# Nanobody variants against a Prevotella pyrophosphokinase

A phenylalanine on a surface loop stands out in this binding site, where several side chains of the starting nanobody (VHH) gather around it. It belongs to 2-amino-4-hydroxy-6-hydroxymethyldihydropteridine pyrophosphokinase from Prevotella, an enzyme of folate synthesis. Every structure and binding outcome described here is computed, and none comes from measurement.

Target sequence: MKVIITLGSNQNQEENISKAQKRLREIFGNILFSEPKWTDAIGIVSDKFLNCIGTFETFYPQNVIEHYLKQIETEFGDSHENHKKGLVFIDLDLIKYGNKTIREVIWL

Starting nanobody: QLQLVESGGGLVQAGGSLRLSCTASGSVSNNGWFRQGPGKEREFVAVITVSSGSTYYVDSVKGRFTISRDNAKNTLYLQMNSLKSEDTAVYYCAAVDAYDPFSHYWGKGTRVTVSS

The two are predicted to dock like this:
């Protein structure tokens, strides 16, 4: 199953993106990552976001992928409190799973 | 073209153990097991990432099944302990090609029957 994910961070952005890429490869294997791109924050007052796209093939069902993405976000310090403060250490989203569009991303 | 050959299936009593093997004809980056029970769709069982040794299991087999690899033999294993009747299925080996992460392959399957 072909999968597309996005990575975003507005805190220690280069370090957190690099660490997330490594963590994702440990779990999902080889992933083709885009060059990271900077964007302005939307809807919150924060530092700029650094964003990256990952594309890979996987055996994992959709719910297993989503489980791992949430687990990694938690490991990086993602929390309801930090989101209220506008702090996004890492944001990982499943965008496509096979032919299904799970989430539309406007900065793509 | 990468080929996957499973072995080790058979008939076993509930509470018993089996070890499945799968040998790949070429290098793989991810290697895993799926199963298809009678009248059911194929479901994920376990996977190992070759480069890191990272593993993941479906909840129903955690603590009973262990996935591992012998990288020198390019062989995947599934040690199945404390088998239950609901583990009865055809078990399929799956792999992602080490050189093309968009290419993946399936074995023909090996049958496991757990009797009560």
């Amino acid at each position: 199953m072909k999968v597309i994910i996005t990575l975003g961070s507005n805190q220690n952005q280069e370090e957190n993106i690099s660490k997330a890429q490594k963590r994702l490869r440990e779990i999902f294997g080889n992933i083709l990552f885009s060059e990271p791109k900077w964007t302005d924050a939307i809807g919150i007052v924060s530092d700029k976001f650094l964003n990256c796209i990952g594309t890979f093939e996987t055996f994992y069902p959709q719910n297993v992928i989503e489980h791992y993405l949430k687990q990694i976000e938690t490991e990086f310090g993602d929390s309801h409190e930090n989101h209220k403060k506008g702090l996004v250490f890492i944001d990982l989203d499943l965008i496509k799973y096979g032919n299904k569009t799970i989430r539309e991303v406007i900065w793509l | 073209q990468l080929q996957l050959v499973e072995s080790g299936g058979g008939l076993v009593q509930a509470g018993g153990s089996l070890r499945l093997s799968c040998t790949a004809s070429g290098s793989v980056s991810n290697n895993g097991w799926f199963r298809q029970g009678p009248g059911k769709e194929r479901e994920f069982v376990a996977v190992i990432t070759v480069s890191s040794g990272s593993t993941y299991y479906v909840d129903s087999v955690k603590g009973r099944f262990t996935i591992s690899r012998d990288n020198a033999k390019n062989t995947l294993y599934l040690q199945m302990n404390s088998l239950k009747s609901e583990d009865t299925a055809v078990y399929y080996c799956a792999a992602v090609d080490a050189y093309d992460p968009f290419s993946h392959y399936w074995g023909k399957g090996t049958r496991v029957t757990v009797s009560s």

Residues are numbered sequentially along each chain, without an antibody numbering scheme. The loop phenylalanine is target F59, and binder F34, A94, V96 and H104 all lie against it. To one side, binder T49 and S52 hydrogen-bond to the backbone of the target helix carrying E26 and I27, while binder Y56 rests on a second helix at V64, H67 and Y68. Toward the target's strands, binder F102 meets K2 and T55. Each round is built on the running best and compared with it.

## CDR2 and the target helices

In round 1, for T to V at position 49 together with F to R at position 102, the model expects binding to fall. Beforehand, binder T49 in CDR2 bonds to the backbone of target I27, and binder F102 in CDR3 lies on the strands. Valine removes a hydroxyl, and arginine replaces an aromatic ring with a charge. The variant cannot be placed reliably on the target, so its contacts are unknown and neither substitution can be blamed alone.

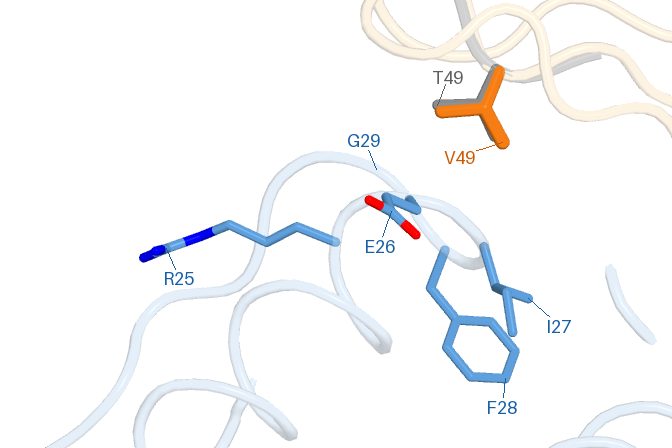
T to V at position 49 is overlaid on the earlier pose near target E26, I27 and F28, with the old side chain gray, the new one orange and target residues blue. These views use one predicted model apiece and draw its polar contacts as dashes; only those that persist from model to model count as bonds in the text.

In round 2, S to L at position 54 produces tighter predicted binding than the running best. The CDR2 serine only grazes target E26, whereas leucine settles against target I27, probably covering a nonpolar surface that serine cannot. Binder T49 also gains contact with target I27 and a hydrogen bond to target Y60. The leucine is carried forward.

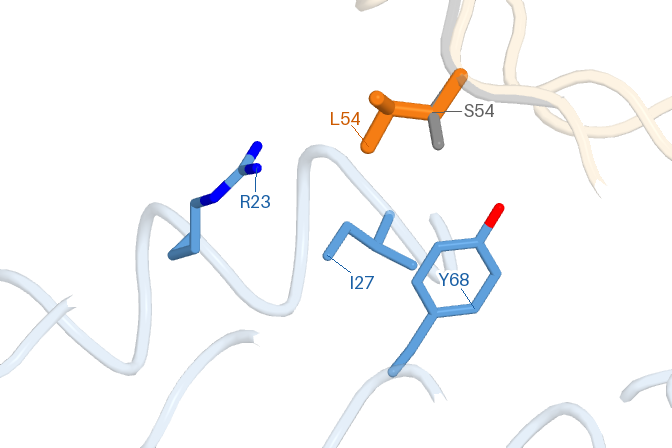
S to L at position 54 is shown near target R23, I27 and Y68, with the old binder overlaid on the new pose.

## The central loop

In round 3, owing to V to M at position 47, the modelled complex weakens. Both side chains, at the edge of CDR2, touch target F59 and Y60, but binder N30 loses its contact with F59. The longer methionine may crowd a space that valine already fills. Valine stays.

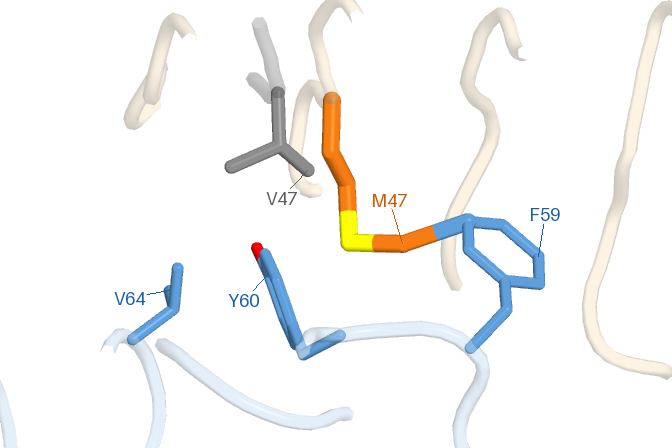
V to M at position 47 is shown beside target F59, Y60 and V64.

For V to N at position 96, in round 4, the model expects binding to rise. This CDR3 valine touches only target F59. Asparagine keeps that contact, reaches target T58, and hydrogen-bonds to both T58 and the F59 backbone. A small amide appears to suit the polar groups beside the ring, enough to outweigh the loss of hydrogen bonds from binder T49 and A98. N96 joins the running best.

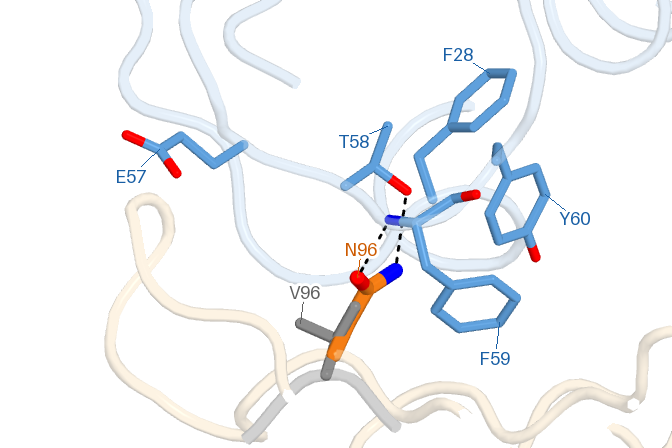
V to N at position 96 is shown with target E57, T58, F59 and Y60.

## CDR3 and the target strands

In round 5, A to I at position 98 with S to P at position 103 produces much looser predicted binding than the running best. Before and after, these positions merely brush target N30 and E57, respectively. Elsewhere, binder N96 loses its hold on target T58. A branched residue or a rigid proline could distort CDR3, but their effects are not separated, and neither is kept.

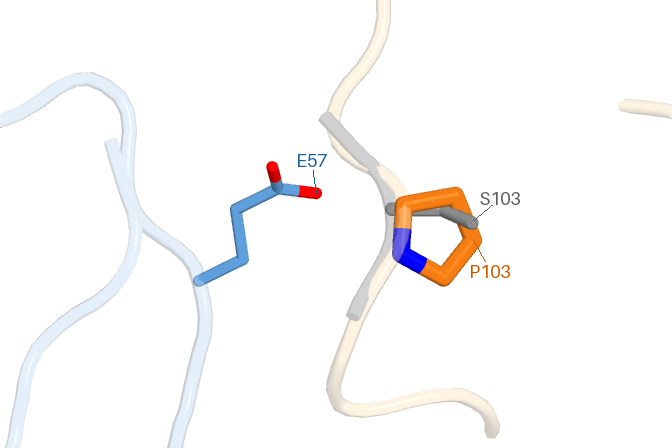
S to P at position 103 is shown next to target E57.

Owing to F to E at position 102, the complex is predicted to weaken in round 6. In the running best, the ring spreads across target L32, T55, F56 and E57. Glutamate retains only a glancing contact with E57, and binder N96 loses its hydrogen bonds to the target. Lost nonpolar coverage and an acid placed near another acid are both plausible causes. Phenylalanine is retained.

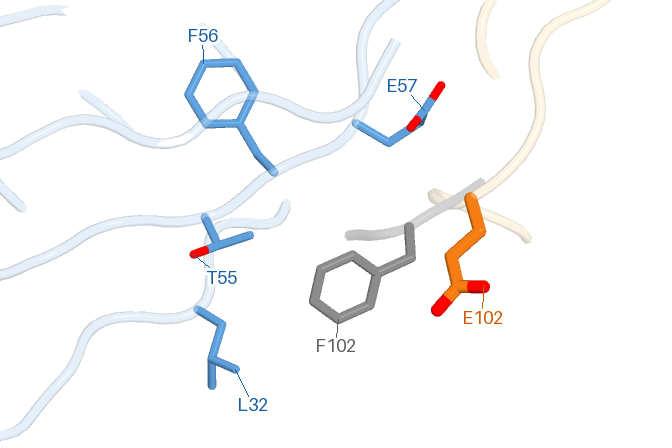
F to E at position 102 is shown against target L32, T55, F56 and E57.

In round 7, for Y to L at position 99, the model expects binding to fall. The backbone of binder Y99 hydrogen-bonds to target N30, which leucine scarcely reaches, and binder N96 again parts from target T58. Because the bond at position 99 comes from the backbone, tyrosine may act by supporting the shape of CDR3. It remains in place.

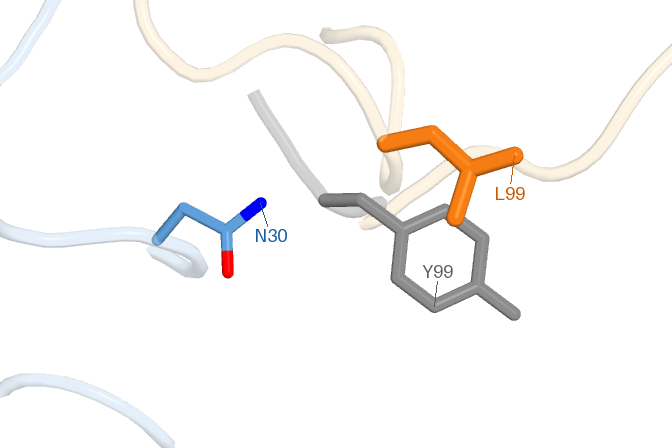
Y to L at position 99 is shown near target N30.

In round 8, S to K at position 51 with H to Y at position 104 produces tighter predicted binding than the running best. Binder S51 skims target E26, and lysine finds no lasting partner. At position 104, tyrosine preserves histidine's bond to the target M1 backbone and its contacts with T58 and F59, and adds contact with target E57. The larger ring offers a possible explanation, although neither substitution is tested alone. Both are carried forward.

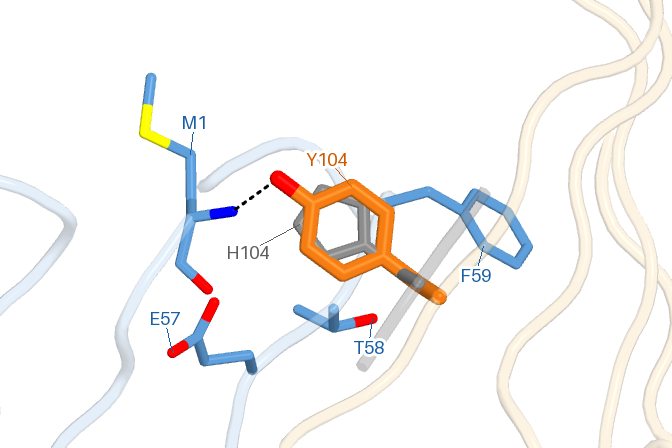
H to Y at position 104 is shown with target M1, E57, T58 and F59.

## The helix end around target I27

In round 9, owing to S to T at position 29, the modelled complex weakens. This CDR1 serine lightly touches target F28 and G29, while threonine presses on G29. Binder N30 trades its bond to the target F28 backbone for bonds to G29 and Y60, and binder N96 leaves target T58. The added methyl group may shift its neighbours unfavorably. Serine stays.

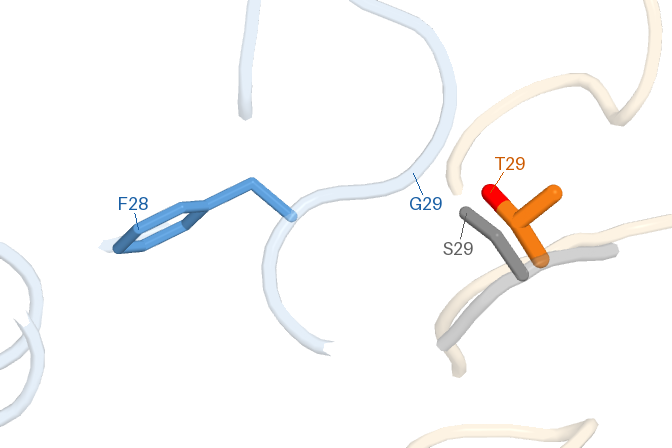
S to T at position 29 is shown beside target F28 and G29.

For N to R at position 30, in round 10, the model expects binding to fall sharply. Asparagine bonds to the backbone of target I27 and F28 and rests on Y60. Arginine bonds to the backbone of target R25, E26 and I27 and lies along I27, F28, F59 and Y60. However, binder F34 loses target P61 and binder N96 loses target T58, suggesting that the long side chain fits at the expense of the wider interface. It is dropped.

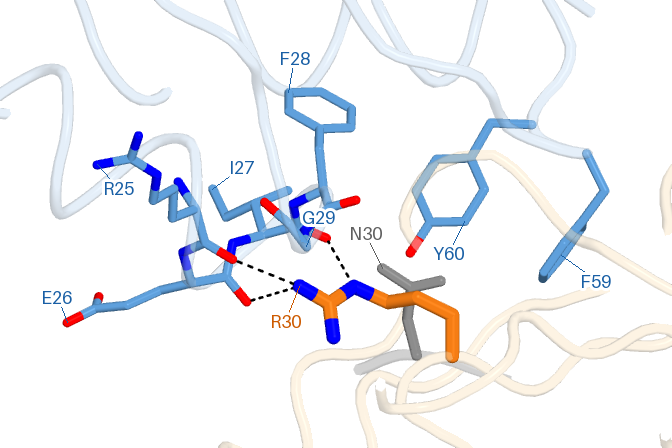
N to R at position 30 is shown among target R25, E26, I27, F28, F59 and Y60.

In round 11, T to I at position 49 produces much looser predicted binding than the running best. Isoleucine keeps threonine's contact with target I27 and adds Y68, but binder L54 comes off I27 and binder F34 comes off target P61. T49 has no hydrogen bond to the target in the running best, so extra bulk seems a likelier cause than a broken interface bond. Threonine is retained.

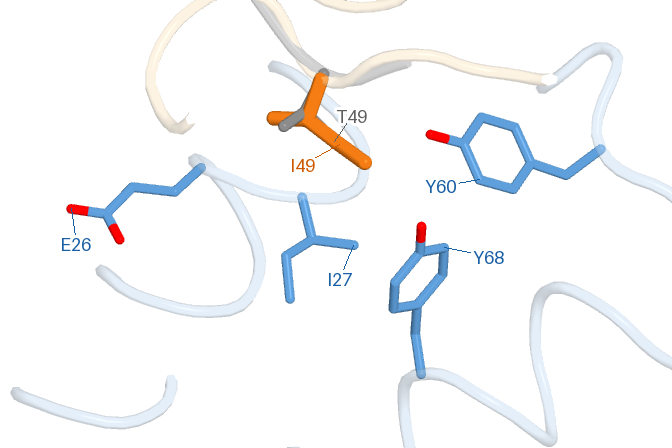
T to I at position 49 is shown with target E26, I27, Y60 and Y68.

## The patch around target I31 and L32

Owing to F to D at position 102, the modelled complex weakens greatly in round 12. Aspartate gives up the ring's coverage of target L32, T55, F56 and E57, keeping only marginal contact with E57. The result echoes glutamate and supports the inference that this patch prefers a broad nonpolar group to a negative charge. The running best is unchanged.

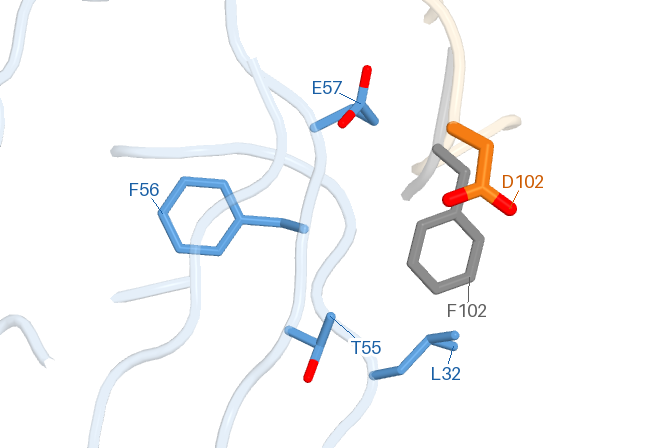
F to D at position 102 is shown against target L32, T55, F56 and E57.

In round 13, for P to T at position 101, the model expects binding to fall. Both residues touch target N30 and I31, and threonine also reaches F56. However, the backbone-to-backbone hydrogen bond between position 101 and target E57 disappears, as does the bond from binder N96 to target T58. Proline, which is kept, probably holds CDR3 in a shape that suits the strand.

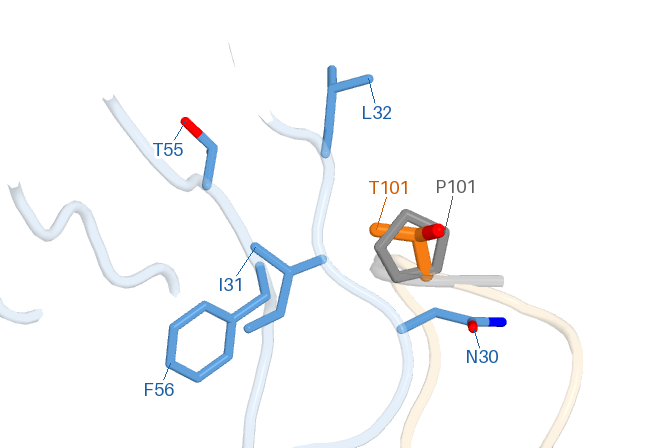
P to T at position 101 is shown near target N30, I31 and F56.

## Around target F59 and the neighbouring loop

In round 14, S to L at position 29 with N to Y at position 30 produces looser predicted binding than the running best. Leucine leans on target G29, which serine only grazes. Tyrosine contacts target F28, G29, F59 and Y60 and bonds to T58, but asparagine's bonds to the I27 and F28 backbone vanish, and binder N96 loses T58. The larger pair may displace better-fitting polar contacts. Neither is kept.

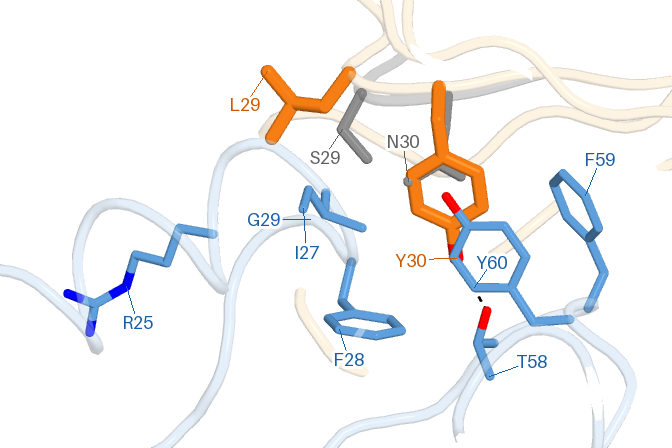
S to L at position 29 and N to Y at position 30 are shown with target F28, G29, T58, F59 and Y60.

In round 15, owing to A to I at position 94, the complex is predicted to weaken. Either residue, at the base of CDR3, touches target F59, but with isoleucine present, binder F34 loses both F59 and P61. Alanine seems to leave the room that lets the two aromatic rings meet, and it stays.

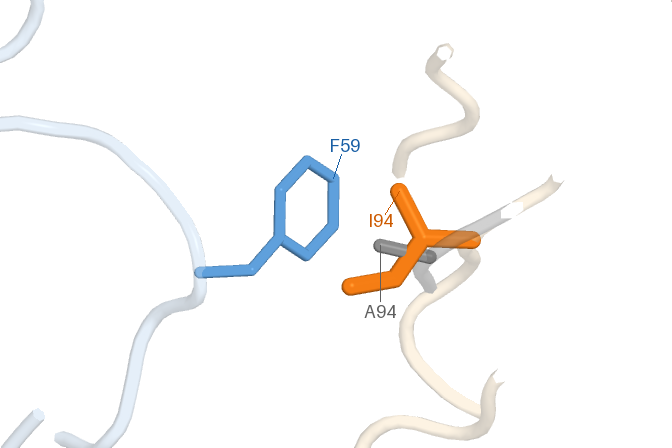
A to I at position 94 is shown beside target F59.

For G to D at position 32 with Y to R at position 104, in round 16, the model expects binding to fall steeply. Binder G32 sits just within reach of target F59, and binder Y104 covers target E57, T58 and F59. The variant has no dependable predicted arrangement, so new contacts cannot explain the result. Charges beside the target's ring may be poorly accommodated, and the pair is dropped.

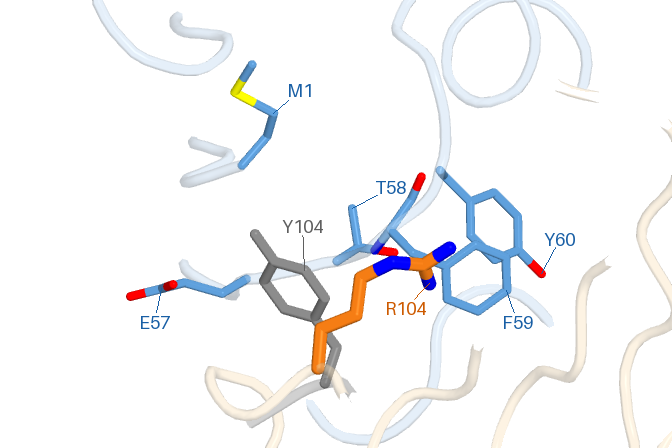
Y to R at position 104 is overlaid on the earlier pose near target M1, E57, T58 and F59.

In round 17, N to L at position 30 with P to Q at position 101 produces looser predicted binding than the running best. Leucine cannot reproduce asparagine's bonds to the target backbone and makes no persistent contact. Glutamine keeps proline's contacts, including the bond to target E57, and adds target L32. The direct losses lie at position 30, but the paired change leaves the cause open. Neither is carried forward.

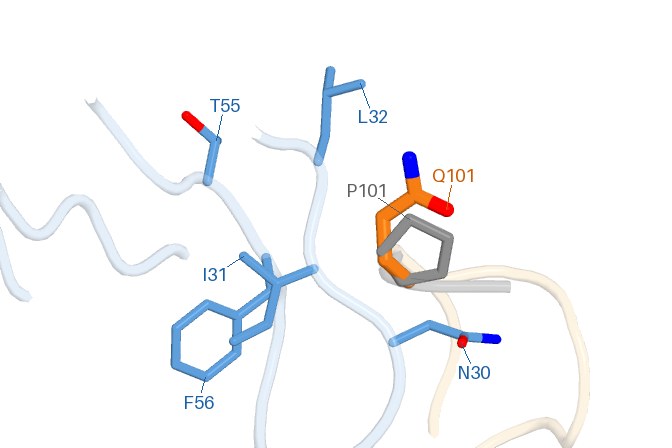
P to Q at position 101 is shown with target N30, I31 and L32.

In round 18, owing to G to R at position 32 with Y to V at position 99, the modelled complex weakens greatly. Previously, binder G32 lies close to target F59, and the binder Y99 backbone bonds to target N30. The model finds no trustworthy placement for the variant, so crowding by arginine and reshaping of CDR3 by valine remain conjectures. Both are discarded.

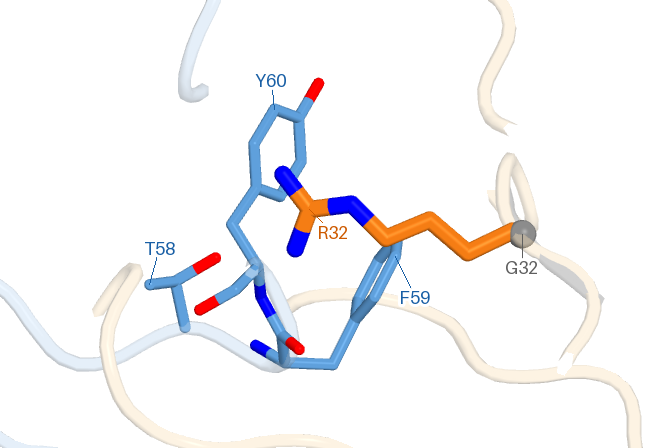
G to R at position 32 is overlaid on the earlier pose near target T58, F59 and Y60.

## The whole interface

The best design overall comes from round 8, and its predicted binding is far stronger than that of the start. It carries S to K at position 51, S to L at position 54, V to N at position 96 and H to Y at position 104.

Final nanobody: QLQLVESGGGLVQAGGSLRLSCTASGSVSNNGWFRQGPGKEREFVAVITVKSGLTYYVDSVKGRFTISRDNAKNTLYLQMNSLKSEDTAVYYCAANDAYDPFSYYWGKGTRVTVSS

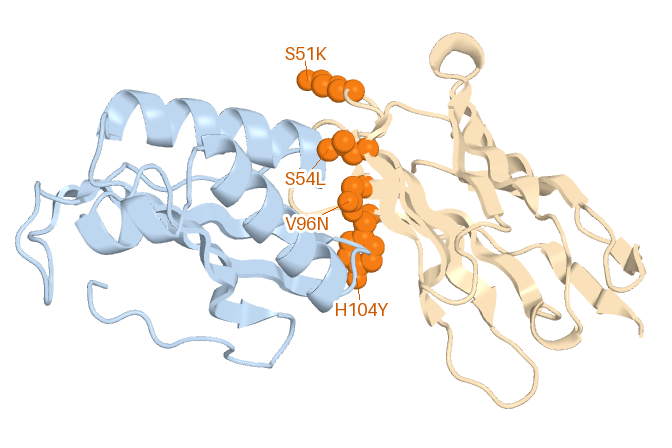
The whole final complex is shown with the target pale blue, the binder pale orange and the side chains that differ from the start as orange spheres.

The predictions favor a binder that encloses target F59 without crowding it, using aromatic F34, Y104 and W106 alongside compact V47 and A94. They favor small amides at binder positions 30 and 96, where asparagines bond to the target backbone and N96 also bonds to target T58, a link that many lower-ranked variants lose. On the flanks, they favor leucine at position 54 and the modestly sized T49 against target I27, with binder Y56 on the second helix. Binder F102 supplies a ring for the strands, while P101 and Y99 appear to support the loop that presents it.

The predictions disfavor acids at binder position 102, larger side chains at positions 29, 30, 47, 49 and 94, and, on the evidence of paired substitutions only, charges close to target F59. Added contact at one position is not expected to help when it dislodges neighbours that already fit.